# Fitting a minibinder to a lipocalin-like surface

The surface this binder covers has a helical side, rich in aromatic and aliphatic residues, and a neighbouring stretch of strands, with charged residues around the rim. It belongs to a lipocalin-like domain-containing protein from Xanthocytophaga. Every structure here is computed, and the effect of each change is read from those predictions rather than measured.

Target sequence: MKKNFYLFTLFVYVTFSSFKSDTTEQYLIRKWKFDAEATKKTIEKSFEAGSDPEADKFVKGMIDYFLNRLTGSTTEYQQGGILLTTLVDDQATKTIKGSWRIDKNTNELVLIENSTKKREERVKILSISNTRLELGIDGITKKGPLSIIYIATE

Starting binder sequence: MVEKLKKFVRRFGKKIGMSDAEVEKVLKVVERNPERLVKHILAASKIFSPPMVVDELLREFVEDM

Predicted starting complex, target first:
Amino acid sequence: MKKNFYLFTLFVYVTFSSFKSDTTEQYLIRKWKFDAEATKKTIEKSFEAGSDPEADKFVKGMIDYFLNRLTGSTTEYQQGGILLTTLVDDQATKTIKGSWRIDKNTNELVLIENSTKKREERVKILSISNTRLELGIDGITKKGPLSIIYIATE
Amino acid sequence: MVEKLKKFVRRFGKKIGMSDAEVEKVLKVVERNPERLVKHILAASKIFSPPMVVDELLREFVEDM
Repeated sequence: MKKNFYLFTLFVYVTFSSFKSDTTEQYLIRKWKFDAEATKKTIEKSFEAGSDPEADKFVKGMIDYFLNRLTGSTTEYQQGGILLTTLVDDQATKTIKGSWRIDKNTNELVLIENSTKKREERVKILSISNTRLELGIDGITKKGPLSIIYIATE
Repeated sequence: MVEKLKKFVRRFGKKIGMSDAEVEKVLKVVERNPERLVKHILAASKIFSPPMVVDELLREFVEDM
């Protein structure tokens, strides 16, 4: 009786320890494709119309512009904190290099532009697996976070 | 802040195909209450631009803040 209880307790502990030992970095280190349709759907759910339809039209137009610009784009997180974003556009394919780290205390992805200004942006990792990544920011609307969806490119 | 936001609205509005009349209506909102629009522009900068989506108008606006 007690022996079986200890084996169960050890199994649970080992299972949780193994689950905790999987790191966000392990999943993140891969190439991700921007999912424009899924992203549009999440933004539409979180969008709050204001009292000014003209401003709302401008915001929606800006969102649509970025959804179109990011269509076909990829973002790759490499070991050593290297970040590569590739944009596809009518005249040229651009690859932009930056840096990344994870703040393990907050589970935030910290993104650093490699420029003289060293701009740093923080986004929350809302969910991650070896197939799907959702990044977001809180506090824009009461309906939930504003988020972006990526799918892994095997 | 307001003048920089107006400049951004004029230039980005044209980029996304808004008419001059539509842009003028947005500019009146900017003069009256710019805060919601600034909030959304900065959110887009955090979500779509960082680290590396380079839209020069957005970058110019954000960097001058």

The binder has 65 residues and four helices. Its first two helices lie along the target's E54 to F66, while its third helix and the following loop reach toward the strands. Each design is made from, and compared with, the best design so far. Changes are always in the binder.

## P51→D and E63→L

Q: P51 rests on target L83 and L111, and E63 sits near the like-charged target E113. What do aspartate and leucine do here?

A: Predicted binding is essentially unchanged. L63 meets target K117 and R119, while D51 hydrogen-bonds to S115 but lies beside E113. One charge repulsion may simply replace another.

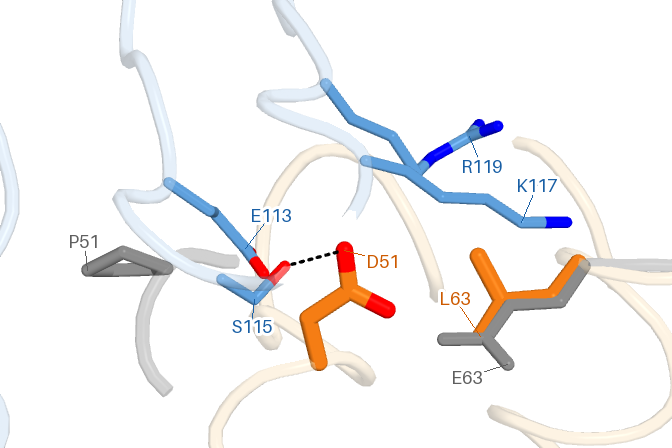
P51→D and E63→L near target E113, S115, K117 and R119, with old side chains gray, new ones orange and target residues blue. Each close-up shows one of several predicted models, with close polar atoms joined by dashes; a bond that most other predictions lack is treated as absent in the text.

## H40→I, P50→M and M52→H

Q: H40 touches target V59, P50 touches E121, and M52 lies on T85 and I96. What follows from replacing all three?

A: The design is predicted to bind about as well. The pose shifts: I40 keeps target V59, M50 reaches L70 and T85, and H52 hydrogen-bonds to T85. Losses elsewhere, including contacts with Y65, may offset these gains.

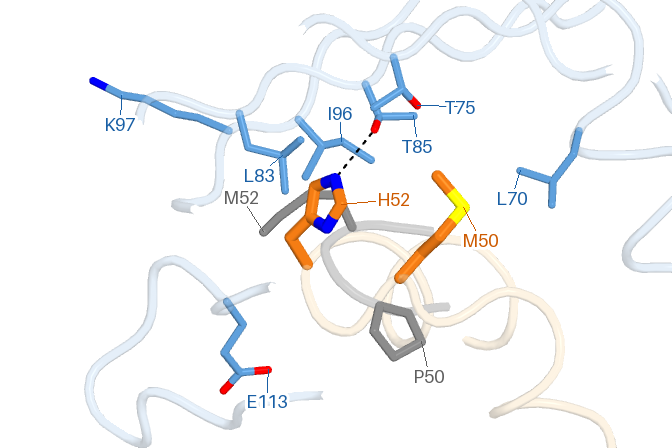
P50→M and M52→H with target L70, L83, T85, I96 and E113.

## I41→V and V53→I

Q: I41 lies against target M62, and V53 only grazes R69, L70 and L87. What if they trade side chains?

A: Predicted binding is improved, and both changes carry forward. V41 still touches target M62, and I53 has no consistent partner. Nearby, the binder's H40 gains target I140 and its P50 gains a backbone hydrogen bond with T85, but the contacts offer no clear explanation.

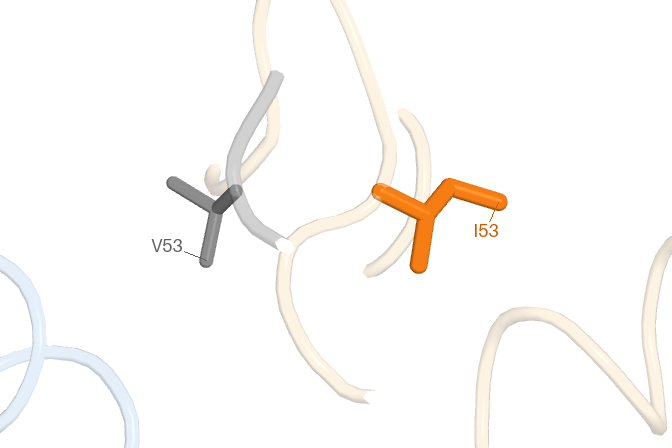
V53→I, with no target residue close enough to be drawn.

## H40→M, A44→V and P51→L

Q: H40 now touches target V59 and I140, A44 touches M62, and P51 sits on L83, I96 and G98. How do methionine, valine and leucine fare?

A: The design is predicted to bind more tightly, and becomes the best design so far. In a shifted pose, M40 contacts target F47, A55 and V59, V44 adds I63 and F66, and L51 moves onto L70 and I148. Fuller hydrophobic packing is the likely reason, though no single change can take the credit.

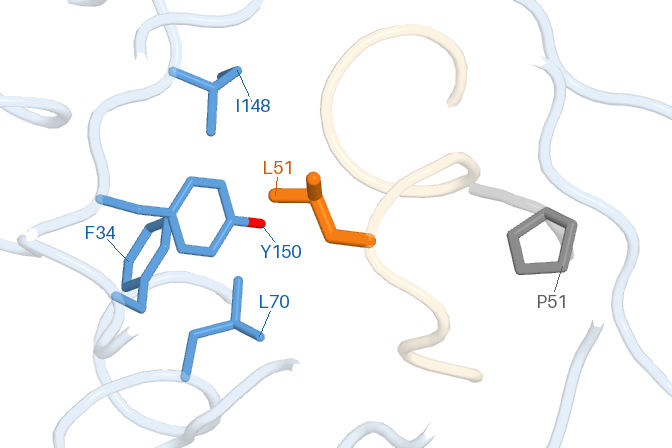
P51→L with target F34, L70, I148 and Y150.

## F12→M, N33→K and M52→G

Q: F12 spans target F58, M62, Y65 and F66, N33 has no regular partner, and M52 touches L83, T85 and E113. What do these replacements do?

A: Predicted binding hardly moves. M12 keeps target F58 and M62, K33 stays free, and G52 only skims the strands. The binder's I16 gains F58 and M62, perhaps compensating for the missing ring.

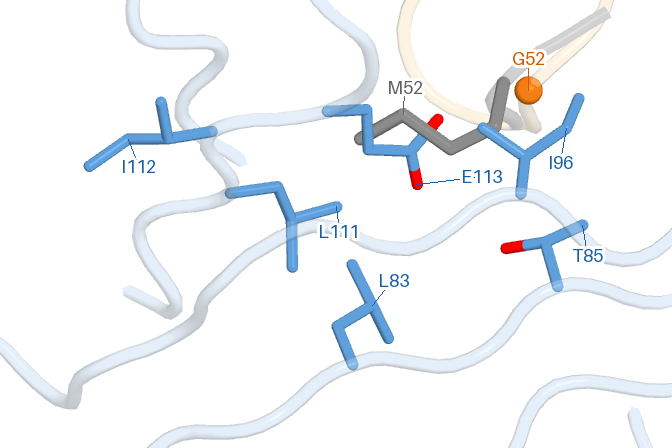
M52→G with target L83, T85, I96 and E113.

## I16→F, L51→Y and M52→K

Q: I16 sits on target G61 and Y65, L51 on L70 and I148, and M52 on L83, T85 and E113. What happens with two rings and a lysine?

A: The design is predicted to bind far more weakly. F16 spreads onto target F58 and M62, while the binder's F12 loses both, along with Y65. Y51 gives up target I148 and hydrogen-bonds to Y150, and K52 meets I96 and E113. The new rings may disrupt existing packing.

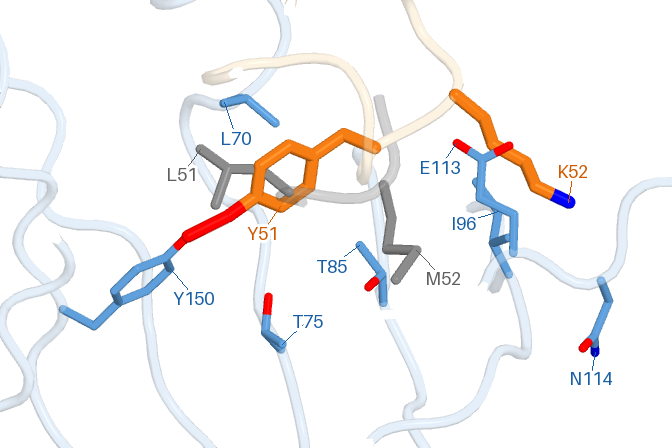
L51→Y and M52→K with target L70, T85, I96, E113 and Y150.

## K15→L and S49→F

Q: K15 lies on target Y65, and S49 hydrogen-bonds to E121. How does the binder respond to hydrophobic replacements?

A: Predicted binding is reduced. L15 keeps target Y65, while F49 presses against L111 and E121 without the hydrogen bond. The binder's A43 and I47 also lose target F47, suggesting that the ring nudges the third helix out of place.

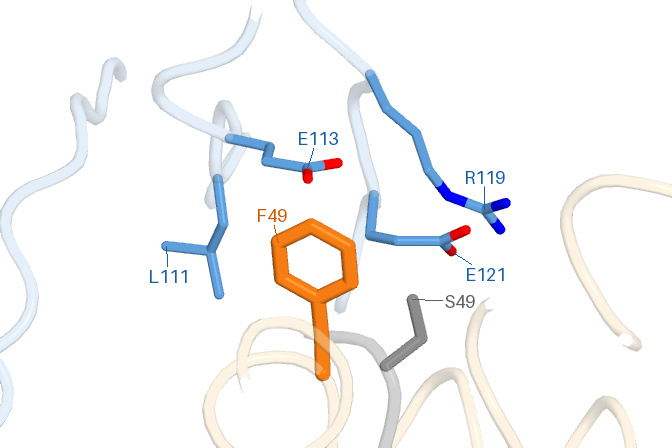
S49→F with target L111, E113, R119 and E121.

## K15→L and N33→K

Q: K15 touches target Y65, and N33 has no lasting contact. What does this pairing do?

A: Predicted binding stays about level. L15 keeps target Y65, and K33 finds no partner. Since leucine is tolerated here, S49→F probably caused the previous drop.

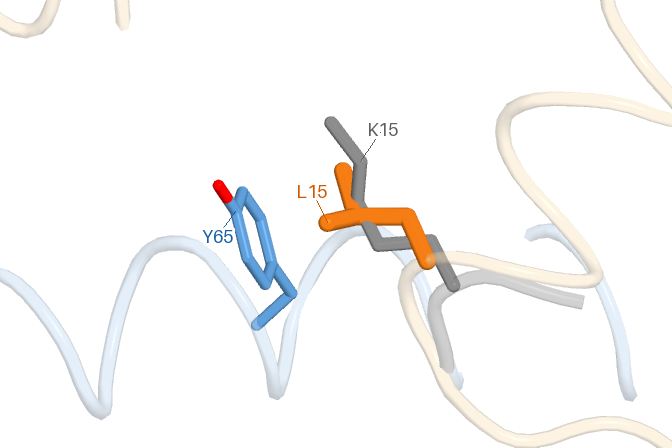
K15→L beside target Y65.

## F8→H and D55→N

Q: F8 rests on target F58 and M62, while D55 hydrogen-bonds to Y65 and touches F66. What comes of similarly sized substitutes?

A: The pair is predicted to weaken binding sharply. H8 keeps the same neighbours and N55 keeps the hydrogen bond, but the binder's V54 loses its backbone hydrogen bond with target R69. A polar ring may suit the oily patch poorly, or the lost charge may matter; this design cannot separate the two.

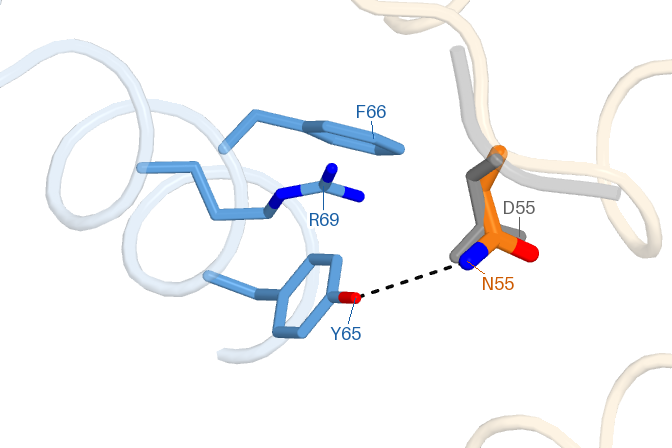
D55→N with target Y65, F66 and R69.

## V26→H, L37→F and K46→L

Q: V26 touches target E54 and F58, and L37 brushes A55, F58 and V59. K46 lies on target I140 and hydrogen-bonds to the D138 backbone. What do the three changes bring?

A: The design is predicted to bind much worse. H26 meets target K57 and F58, F37 meets F58 and V59, and L46 touches I137 without the hydrogen bond. The binder's E22 also loses its salt bridge to target K57. Crowding around F58 and the lost polar links are both plausible causes.

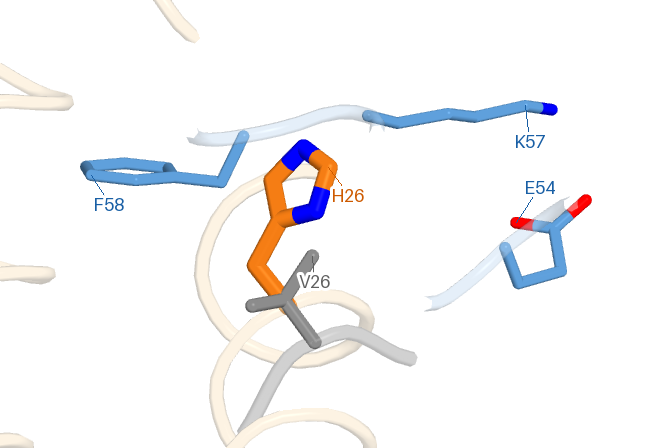
V26→H with target E54, K57 and F58.

## K15→L, R36→E and M52→G

Q: K15 touches target Y65, and M52 touches L83, T85 and E113. R36 bonds to the target's E48 backbone and forms a salt bridge with D56. What does a charge reversal do in this company?

A: Predicted binding is largely unchanged. L15 keeps target Y65, and G52 makes little contact. E36 hydrogen-bonds to target S51, which may make up for the lost links despite the nearby negative D52.

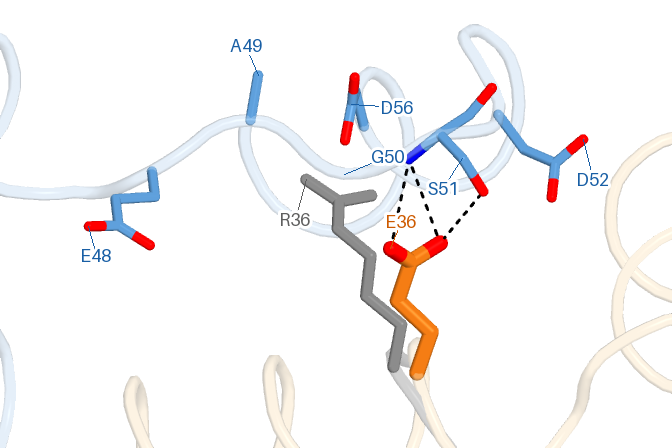
R36→E with target E48, G50, S51, D52 and D56.

## A43→K and E63→D

Q: A43 touches target F47, and E63 now has no steady partner. What do lysine and aspartate do?

A: The design is predicted to bind much as before. K43 hydrogen-bonds to the target's I140 backbone, and D63 forms a salt bridge with R119. Such links may add little because water competes for the same groups.

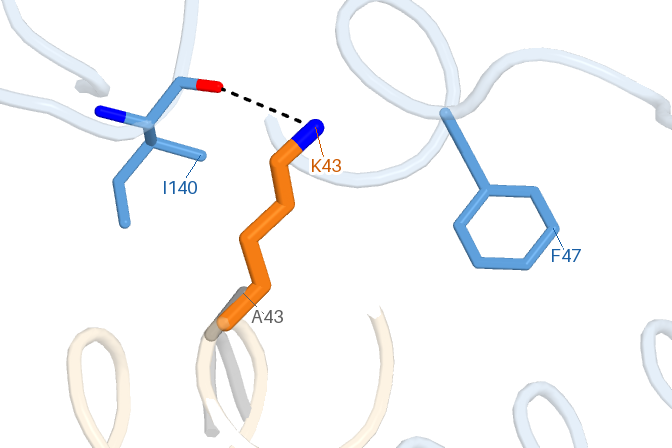
A43→K with target F47 and I140.

## F48→L and E63→D

Q: F48 nestles among target I43, I63, F66, L67 and L70, while E63 is free. How does this pair fare?

A: Predicted binding is reduced. L48 keeps most of those neighbours, trading target L67 for I148, but the binder's third helix loses contacts with target F47. D63 again pairs with R119 and was tolerated before, so the likelier cause is leucine filling the pocket less well.

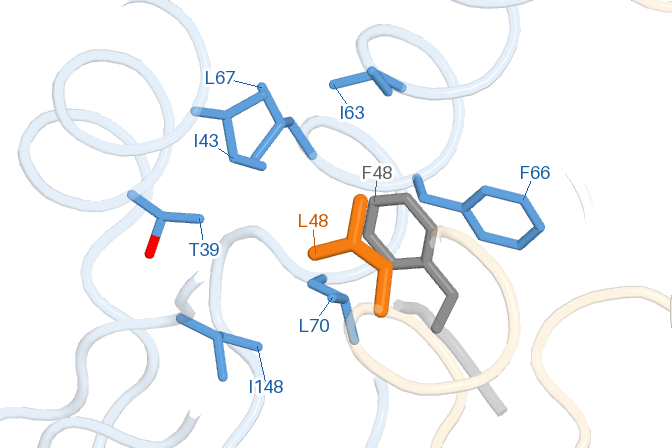
F48→L among target I43, I63, F66, L67, L70 and I148.

## M18→F, R36→E and A43→K

Q: M18 touches target F58, R36 links to E48 and D56, and A43 touches F47. What is the combined effect?

A: There is little difference in predicted binding. F18 contacts target K57 and F58, E36 bonds to S51, and K43 bonds to the I140 backbone. These positions seem able to swap partners at little cost.

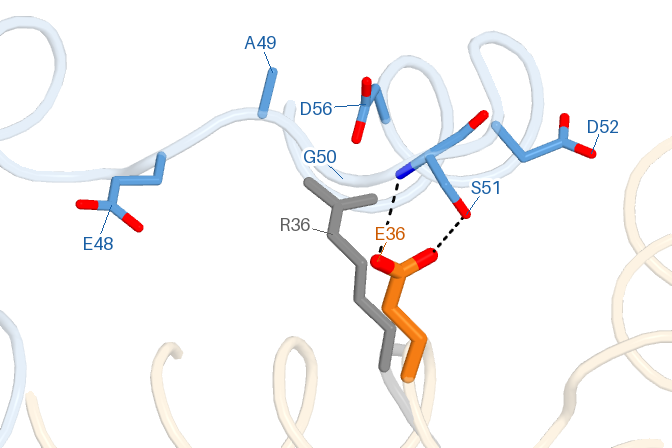
R36→E with target E48, G50, S51 and D56.

## K15→V and M18→W

Q: K15 lies on target Y65, and M18 on F58. What about valine and tryptophan?

A: Predicted binding is about the same. V15 keeps target Y65, and W18 covers K57 and F58, so this loop position apparently has room for a large ring. The binder's D55 loses its hydrogen bond to Y65, suggesting that bond is dispensable.

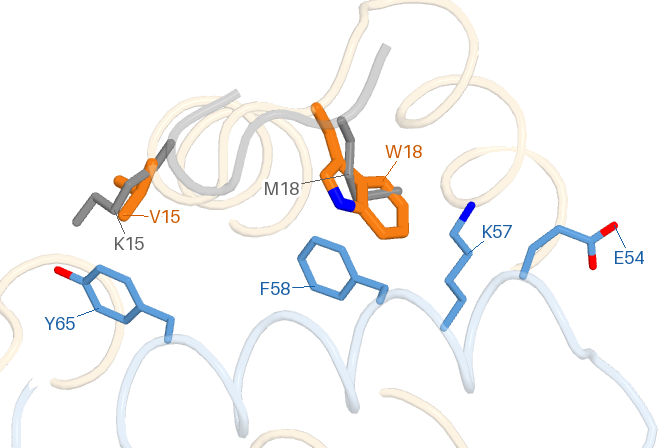
K15→V and M18→W with target K57, F58 and Y65.

## I16→V and F48→Q

Q: I16 touches target G61 and Y65, and F48 occupies the pocket beside F66. What do valine and glutamine do?

A: The design is predicted to bind far worse. V16 retains only target Y65, and Q48 only L70. A polar amide is a poor match for a hydrophobic pocket, which fits the earlier drop with leucine, though V16 may contribute.

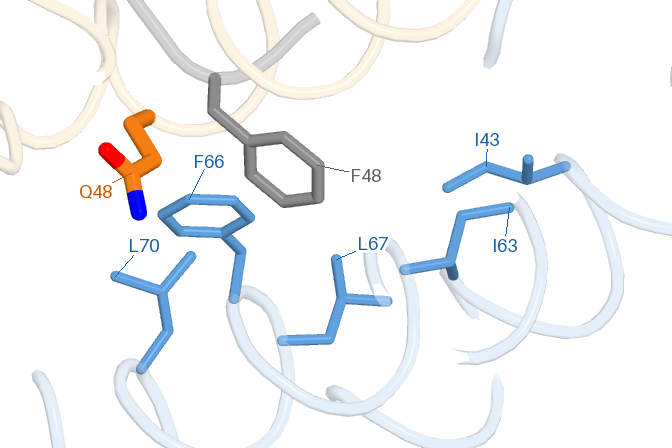
F48→Q with target I43, I63, F66, L67 and L70.

## K15→L, R36→E and E63→D

Q: K15 touches target Y65, R36 links to E48 and D56, and E63 is free. What happens when these changes meet?

A: Predicted binding is effectively unchanged. L15 stays on target Y65, E36 bonds to S51, and D63 forms salt bridges with K117 and R119. Again, rearranging the rim seems to matter little.

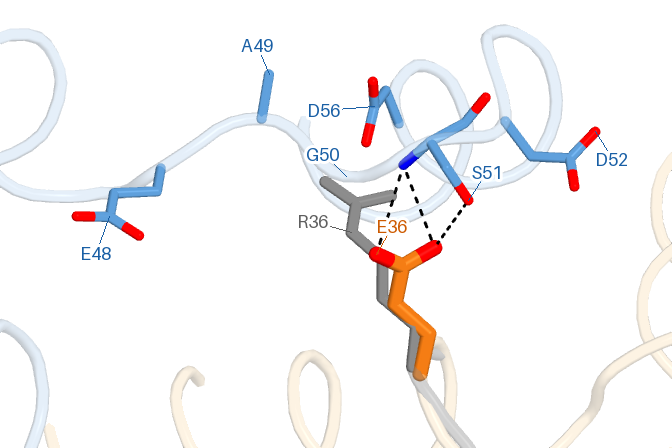
R36→E with target G50, S51, D52 and D56.

## S49→W and L51→V

Q: S49 hydrogen-bonds to target E121, and L51 lies on L70 and I148. What follows from enlarging one and shrinking the other?

A: The changes are predicted to weaken binding. The pose shifts, with W49 on target L83 and L111, and V51 leaving I148 for Y65, F66 and R69 while keeping L70. As with F49, a ring replaces a hydrogen bond and may displace the helix, though V51 could share the blame.

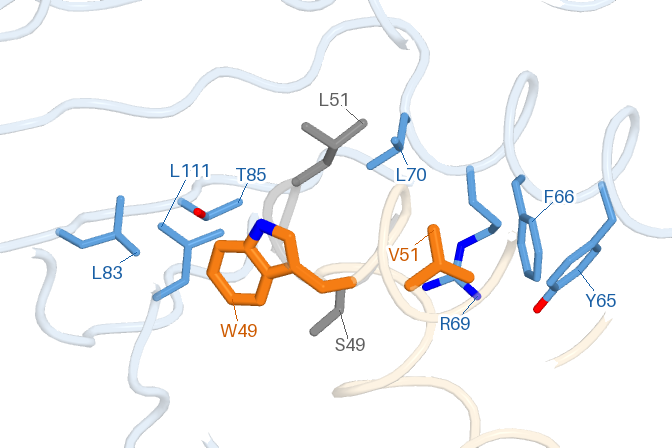
S49→W and L51→V with target Y65, F66, R69, L70, L83 and L111.

## What this target wants

The best design overall carries H40→M, I41→V, A44→V, P51→L and V53→I. It is predicted to bind far better than the start, with a confidently modelled interface in which I53 now touches target F66, R69 and L70.

Final binder sequence: MVEKLKKFVRRFGKKIGMSDAEVEKVLKVVERNPERLVKMVLAVSKIFSPLMIVDELLREFVEDM

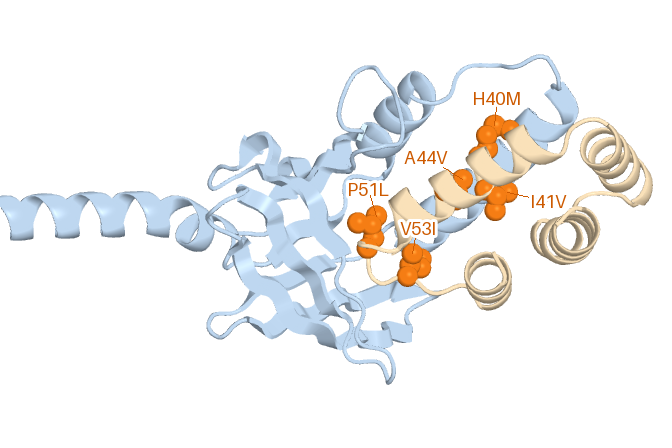
The final complex, target pale blue and binder pale orange, with side chains that differ from the start as orange spheres.

The predictions favor a well-fitted hydrophobic centre. The clearest preference is for phenylalanine at binder position 48, among target I43, I63, F66, L67 and L70. Around it, they favor nonpolar M40, V41 and V44 against the target's helical face, with L51 and I53 near target L70. These were improvements as groups, so their individual worth is uncertain.

At binder position 49, the predictions favor a small hydrogen-bonding serine facing target E121. They also lean toward keeping the binder's F8, I16, V26, L37, K46 and D55, although each was replaced only alongside other changes. Binder positions 15, 18, 33, 36, 43 and 63 look permissive, and extra salt bridges at the rim bring no predicted gain.

What the predictions disfavor is a smaller or polar residue at binder position 48, a large ring at 49 and, less certainly, added bulk at 16, 26, 37 or 51.